Side-chain swaps in an antibody Fv against Cronobacter CpmK

The target is the CpmK protein of Cronobacter, possibly one domain of it: MRRLAALAILLISTSSMAQQTAPYRARLQQALNAQSLCLGETAWPVTSRAGADVWLHARMEALVDAGLVVSRREGPQKRWTLTPTGRAEFHRHHDFCYGKMRVRTLEIKPQRDGIQAIFTYDIPALPHWAKTPSLRMADSELDNLISGIDNVHYQAVFIRENNGTLRLARGPEPLDLLY

The starting Fv, with its heavy chain (HC) and light chain (LC) each numbered sequentially, is: VH: QVQLQESGPGLVKPSETLSLTCTVSGGSISIIGFFWGWIRQPPGKGLEWIGSIRFSGRTYYNPSLKSRVTISVDTSKNQFSLKMNSMTAADTAVYYCARVAILIFSSDGRRRGWLVKYWGQGTLVTVSS VL: QSALTQPPSVSGAPGQRVAISCTGSSANISSRSGRHWYQQLPRTAPKLLIYGSNNRPSGVPDRFSGSQSGTSASLVITGLQPEDEADYFCQSNLGLGSFLVFGTGTKVTVL

Computed backbone of the complex, before any changes:
Amino acid sequence: MRRLAALAILLISTSSMAQQTAPYRARLQQALNAQSLCLGETAWPVTSRAGADVWLHARMEALVDAGLVVSRREGPQKRWTLTPTGRAEFHRHHDFCYGKMRVRTLEIKPQRDGIQAIFTYDIPALPHWAKTPSLRMADSELDNLISGIDNVHYQAVFIRENNGTLRLARGPEPLDLLY
Amino acid sequence: QVQLQESGPGLVKPSETLSLTCTVSGGSISIIGFFWGWIRQPPGKGLEWIGSIRFSGRTYYNPSLKSRVTISVDTSKNQFSLKMNSMTAADTAVYYCARVAILIFSSDGRRRGWLVKYWGQGTLVTVSS
Amino acid sequence: QSALTQPPSVSGAPGQRVAISCTGSSANISSRSGRHWYQQLPRTAPKLLIYGSNNRPSGVPDRFSGSQSGTSASLVITGLQPEDEADYFCQSNLGLGSFLVFGTGTKVTVL
């Protein structure tokens, strides 16, 4: 009996750090899973007067390079429509989504106003089209997120409710945004 | 705390080139996840973004200005710079350097984008013949 | 037409509530683009006041609040104080995500 109780105490002790962070990791991952990383291109086809709106034309041509759309001149207009690959990607989310953040490292710090989680991330199963150099050049958000994999620190702040649940009170956001 | 300070001439003749430098202190310019930007404000008017650079040298420019703007970085000096060719009286403004950060997530999943936390003090550049 | 439109001025007496609108063009500013707000006191650099439409950086009083619905956003100042007399700019993003666009600006006058 005492040897079984000692073994149970040792097992509890050796797993206590993982148990200490596990509910925060799970709640943080749930919050990240609710927000897919997407280009924000939700309406097709796109048309624009040739020679106007330089930034729109640059973005659309980067999507052509990524194999998601094709362009065609229609008089004074250019028109961008989905390729078969683009339609397949668009059908899932009505957007071009390239993944979700997965928590990699996690540090928990108590604060006066809650519990701070400091984490790094990766983006599993990045699609080939998201790695297209011209698209990364044209989409600074995409390029920033890929460049930050396993490097950029993010934060979130949780408040523990009376019923034991964790409420997300701040973030997720880059750790250095506020400092 | 990160601080930014602009330096360069306050007076530029028409058609000449403006050259400004921003010195970063209290932090490294070689940080992943931030851009280093230039923003200007004509007297009594609004703010106009000129362009941004990552420490690796990748640049993003306002399309209306890109033909005459070059932004560069010198990581060894912890500085980044703006050159603007063919200055005119319309380019008279206070020029700010800035550190640009990203917001990806919001509580409703809809609010994101690049924003500026740290601004330089600004330097007035007058274009006068 | 500017991509982000603000009223040129608003005014209120000390202690009153003022609101500043920021309206984006639907062609260039999507509902997913956040609104960030800057306070610019006379002869000073802008200061980040609100980000992500409703978040306050450390050190910003809670009398400042923000909201966004679709392409329109609002900054509200309650308990207006003399030191709140400043220019206020909203900001969002266009195109390649790195393109910062600033609103036309609003001067707040404390009567």

All structures, and all gains or losses in binding, are computed rather than measured.

Trial 1 applies HC I102->R + LC N28->M to the starting design, the first template. HC I102, in CDR-H3, grazes target N144, Y154 and P174, while LC N28, in CDR-L1, makes no stable contact. The pair is predicted to destabilize the complex severely. No reliable pose emerges, so new contacts are unknown. A long, charged arginine may fit poorly here, but either swap could be responsible.

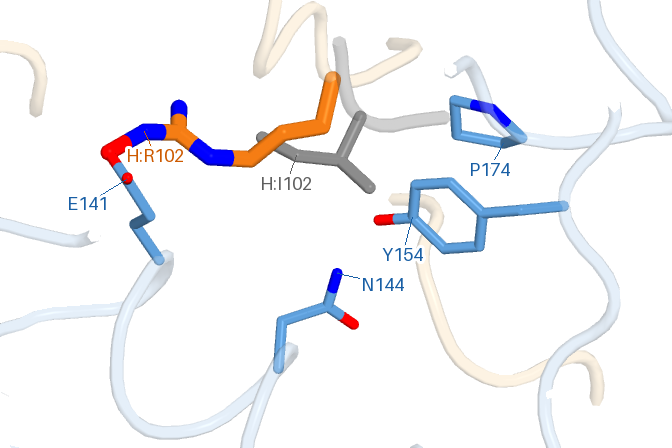
HC I102->R with target E141, N144, Y154 and P174, showing the old side chain in gray, the new one in orange and target residues in blue. In every panel, a dashed line is a polar contact in that particular model; some don't hold up in repeat predictions, and the text doesn't count them.

Trial 2 tests HC G33->A + HC R110->Y. HC G33, in CDR-H1, only brushes target N144 and V152, and HC R110, in CDR-H3, has no lasting contact. Predicted affinity increases, and this design becomes the template. HC A33 packs against target V152, and the neighboring HC I32 gains a backbone hydrogen bond to target N144, while HC Y110 remains unengaged. The added methyl plausibly fills a small hydrophobic gap, although neither swap is tested alone.

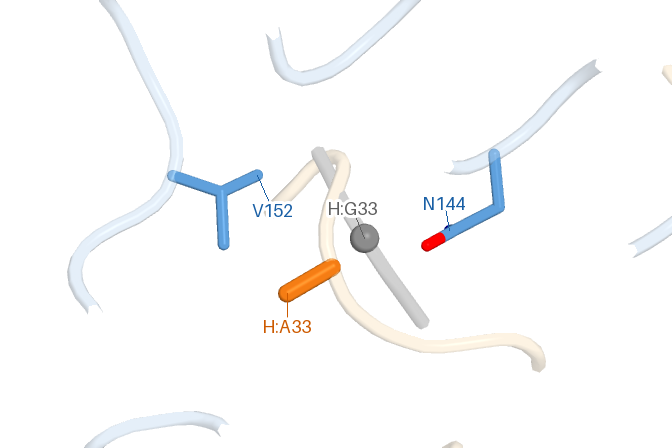
HC G33->A beside target N144 and V152.

Trial 3 combines HC F34->N + LC G97->L. HC F34, in CDR-H1, rests against target D176, and LC G97, in CDR-L3, skims target S140. The variant is a far poorer predicted binder. HC N34 hardly reaches D176, LC L97 meets target R59, and HC Y118 loses its hold on target Y179. Removing the ring or crowding the glycine site could each disturb the fit.

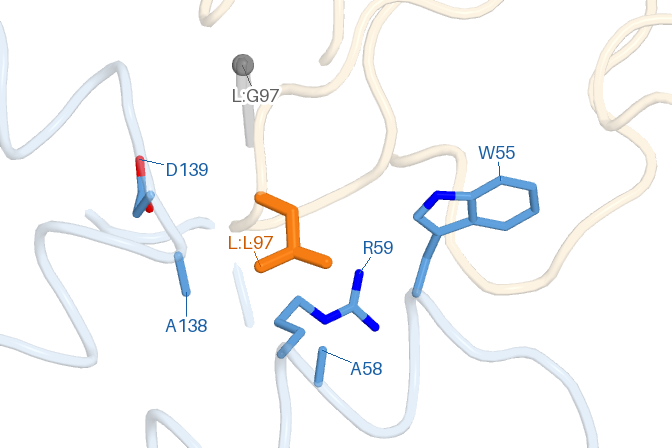
LC G97->L near target W55, R59, A138 and D139, with the old binder laid onto the new pose.

Trial 4 makes HC F34->I + HC I104->T. The template's HC F34 lies against target D176, and HC I104, in CDR-H3, against the helix residue L145. This design is predicted to bind worse. HC I34 keeps the D176 contact, and HC T104 keeps L145 while adding packing and a hydrogen bond to target Y154, but contacts with target L178 are lost elsewhere. The new bond may not repay the smaller hydrophobic surface at the swapped positions.

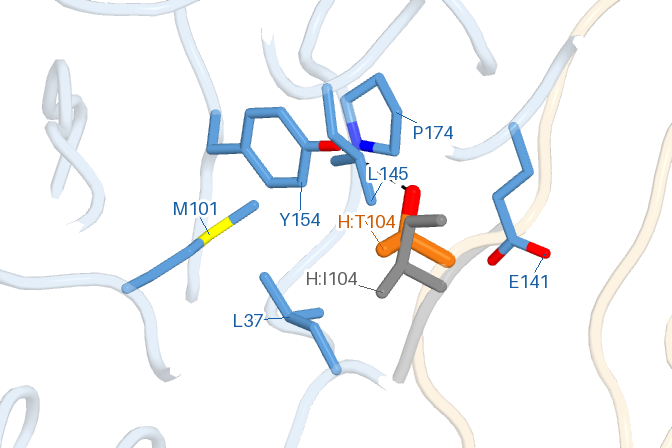
HC I104->T among target L37, M101, L145 and Y154.

Trial 5 introduces HC F105->I + HC S106->F in CDR-H3. HC F105 nestles among target L32, Q35, M101 and P172, whereas HC S106 just reaches Q35. Predicted affinity decreases. HC I105 makes only glancing contact, and HC F106 takes over the patch, adding target L37 and a backbone hydrogen bond with P172. Filling this site from the next position probably requires a less favorable loop shape.

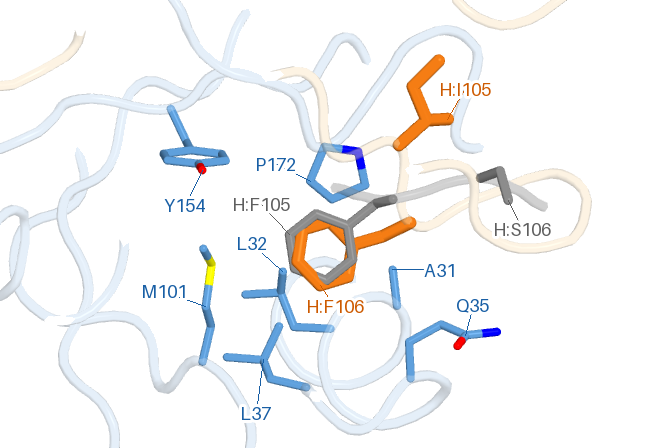
HC F105->I + HC S106->F with target L32, Q35, L37, M101 and P172.

Trial 6 is the single swap HC R58->H in CDR-H2. The arginine packs against target M137 and forms a salt bridge with D143. Predicted affinity is essentially unchanged, and the template is kept. HC H58 retains only a faint contact with D143. The bridge appears dispensable, perhaps because HC R54 also pairs with that aspartate.

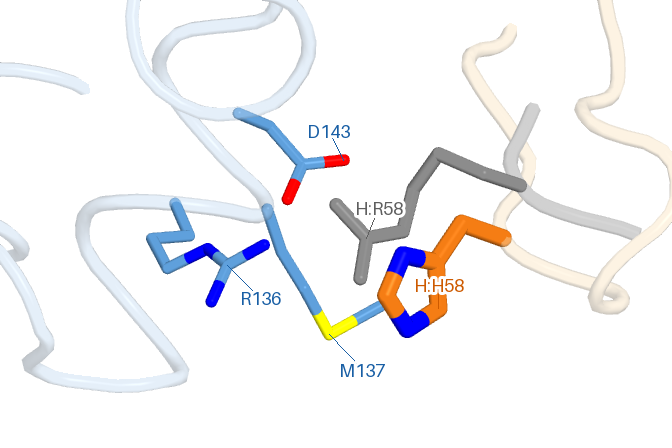
HC R58->H near target R136, M137 and D143.

Trial 7 tests HC R54->Y, at the other CDR-H2 arginine bridging to target D143. The swap is predicted to destabilize the complex. HC Y54 merely grazes target S147, and a neutral ring cannot replace the charge pairing. Of the two arginines, HC R54 seems the more important partner for this acidic spot on the helix.

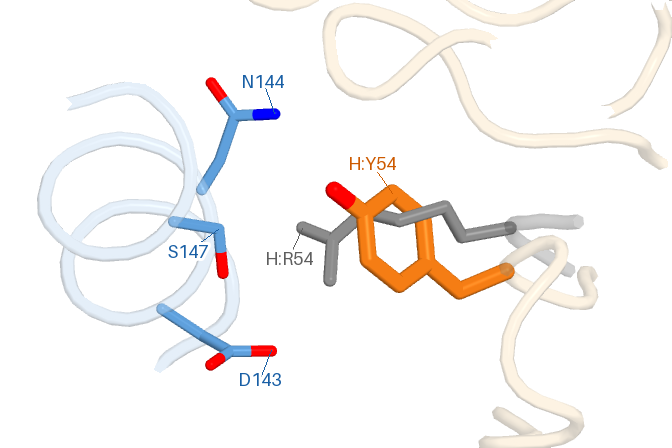
HC R54->Y near target D143, N144 and S147.

Trial 8 makes HC K117->D near the end of CDR-H3, where the lysine leans on target L178. The result is a better predicted binder and becomes the template. HC D117 packs against target L177 and L178 and hydrogen-bonds to the L178 backbone. Elsewhere, HC L103 gains contact with target L177, while HC R112 loses its salt bridge to target E141. A short carboxylate is well suited to accepting a backbone hydrogen bond, which likely helps secure the target's C-terminal tail.

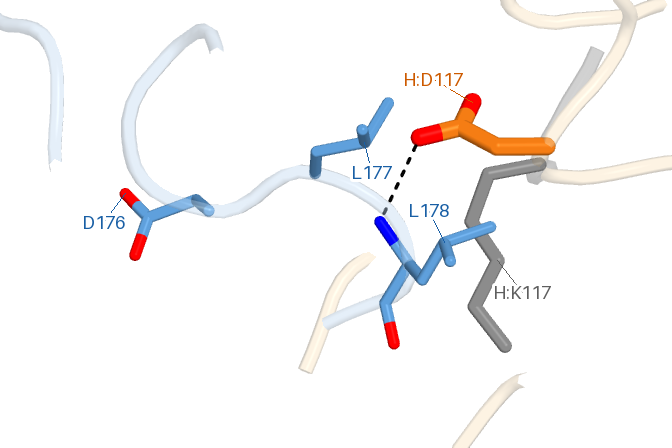
HC K117->D beside target D176, L177 and L178.

Trial 9 pairs HC I102->L + HC S106->F. In the template, HC I102 packs against target E141, and HC S106 makes a backbone hydrogen bond to target Q35. The design is predicted to bind about as well, and neither swap is retained. HC L102 extends its packing to target N144 and L145. HC F106 contacts target L32, Q35 and P172, but the hydrogen bond goes, as does the contact of HC F105 with Q35. Gains and losses may cancel.

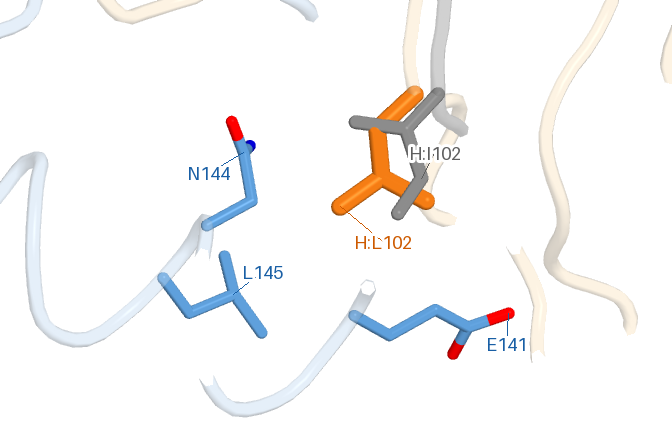
HC I102->L against target E141, N144 and L145.

Trial 10 applies HC L103->A + HC F105->P. HC L103 touches target L177, and HC F105 fills the patch of target L32, Q35, M101, Y154 and P172. Predicted affinity decreases sharply. HC A103 only brushes target Y179, and HC P105 has no consistent partner. Both swaps remove hydrophobic bulk, and proline may also distort the loop, so their effects cannot be separated.

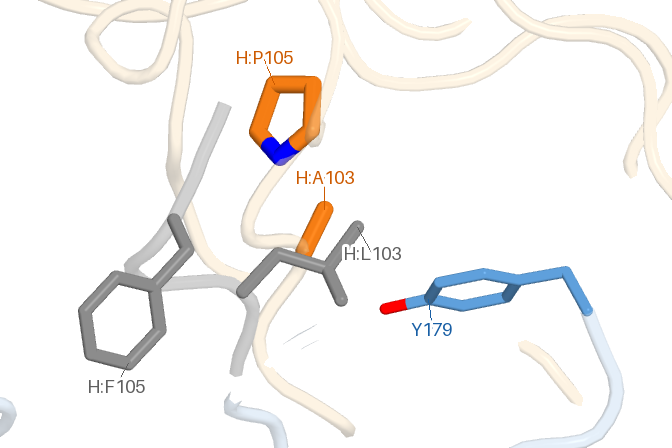
HC L103->A + HC F105->P with target Y179, the old binder laid onto the new pose.

Trial 11 tests HC L103->I alone, again at the leucine contacting target L177. The swap is predicted to leave the stability of the complex about the same and is not retained. HC I103 touches L177 more lightly, while salt bridges form from HC R112 to target E141 and from LC R32 to target D95. The position appears to accept either aliphatic shape.

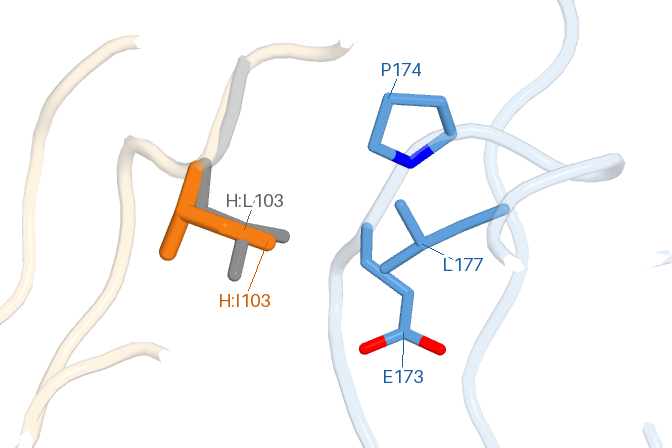
HC L103->I near target E173, P174 and L177.

Trial 12 makes HC R99->N at the base of CDR-H3, where the arginine hydrogen-bonds to the backbone of target D176. The variant is predicted to bind much worse. HC N99 has no stable contact, and HC Y118 loses its hydrogen bond to the backbone of target L178. Asparagine is probably too short to reach the tail, and it also lacks a positive charge to complement this acidic region.

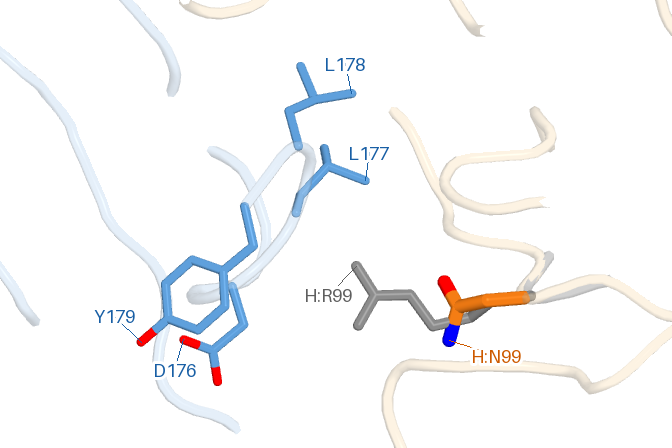
HC R99->N with target D176, L177, L178 and Y179.

Trial 13 introduces HC F105->D, replacing the ring held among target L32, Q35, M101, Y154 and P172. This is predicted to destabilize the complex greatly. HC D105 makes just a backbone hydrogen bond to Q35, and the packing disappears. Burying a charge here would be costly, but the isoleucine and proline variants also fail to fill the site, suggesting that the large ring itself matters.

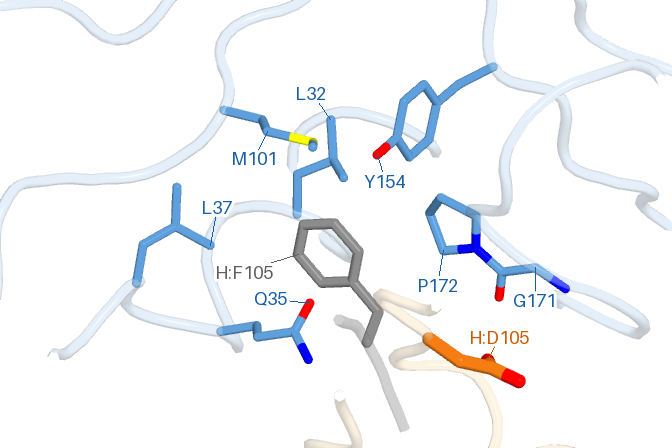
HC F105->D near target L32, Q35, M101, Y154 and P172.

Trial 14 combines HC R111->K + LC G97->S. HC R111, in CDR-H3, lightly touches target C38, as LC G97 does target S140. Predicted affinity holds roughly level, and the template stands. HC K111 makes no persistent contact, and LC S97 still skims S140. Both are modest changes at marginal contacts, which probably explains the tolerance.

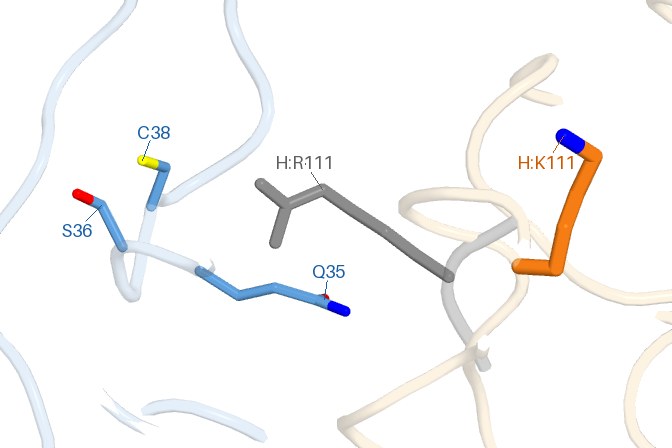
HC R111->K near target Q35, S36 and C38.

Trial 15 joins HC I102->L + HC L103->I, whose template residues pack against target E141 and L177, respectively. The combination is predicted to stabilize the complex and is carried forward. HC L102 covers target E141, N144 and L145, HC I103 packs against L177, and HC R112 regains its bonds to target E141 and the C38 backbone. The leucine's broader fit along the helix may contribute, but it is never tested alone. Each swap has appeared in a neutral trial, so the benefit may depend on their pairing.

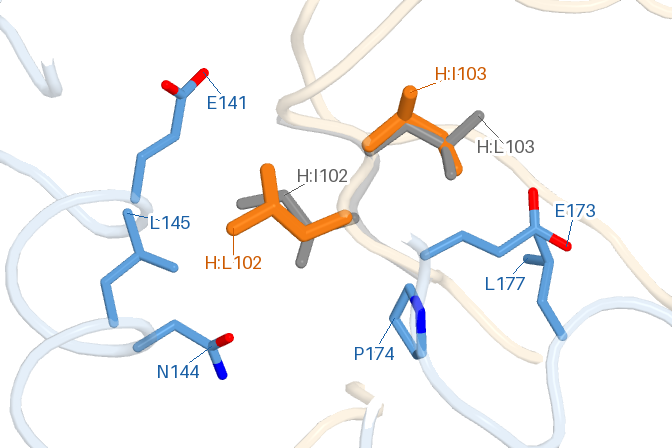
HC I102->L + HC L103->I with target E141, N144, L145 and L177.

The best design carries HC G33->A + HC I102->L + HC L103->I + HC R110->Y + HC K117->D. It has a confidently modelled interface and is predicted to bind far better than the starting Fv.

Its sequence is: VH: QVQLQESGPGLVKPSETLSLTCTVSGGSISIIAFFWGWIRQPPGKGLEWIGSIRFSGRTYYNPSLKSRVTISVDTSKNQFSLKMNSMTAADTAVYYCARVALIIFSSDGYRRGWLVDYWGQGTLVTVSS VL: QSALTQPPSVSGAPGQRVAISCTGSSANISSRSGRHWYQQLPRTAPKLLIYGSNNRPSGVPDRFSGSQSGTSASLVITGLQPEDEADYFCQSNLGLGSFLVFGTGTKVTVL

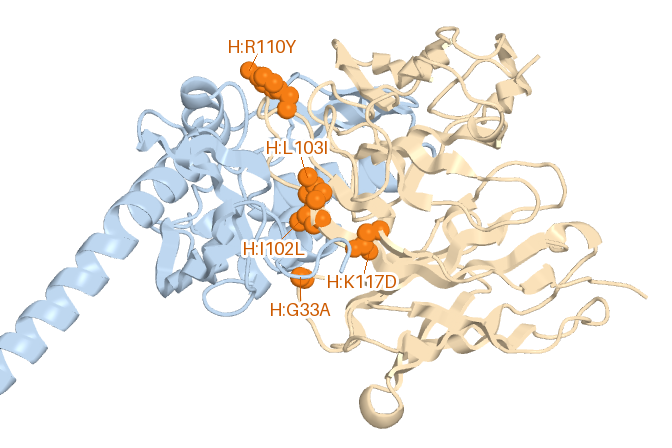
The whole final complex, with the target in pale blue, the binder in pale orange and side chains that differ from the start as orange spheres.

The predictions favor a binder that holds three parts of CpmK. The largely hydrophobic patch around target L32, M101, Y154 and P172 calls for a large aromatic side chain, as at HC F105. The tail from target D176 to Y179 calls for backbone hydrogen bonds from a long donor at HC R99 and a short acceptor at HC D117, with packing from HC I103 and HC Y118. The helix spanning target E141 to S147 suits aliphatic residues at HC L102 and HC I104 and a positive charge at HC R54 opposite D143, with the small HC A33 against nearby V152. HC R58, HC R111 and LC G97 appear to tolerate modest changes.

The predictions disfavor removing or shifting the HC F105 ring, shortening HC R99 and losing the charge of HC R54. On weaker evidence from paired swaps, they also discourage replacing HC F34, placing arginine at HC 102 or threonine at HC 104, and adding bulk at LC 97.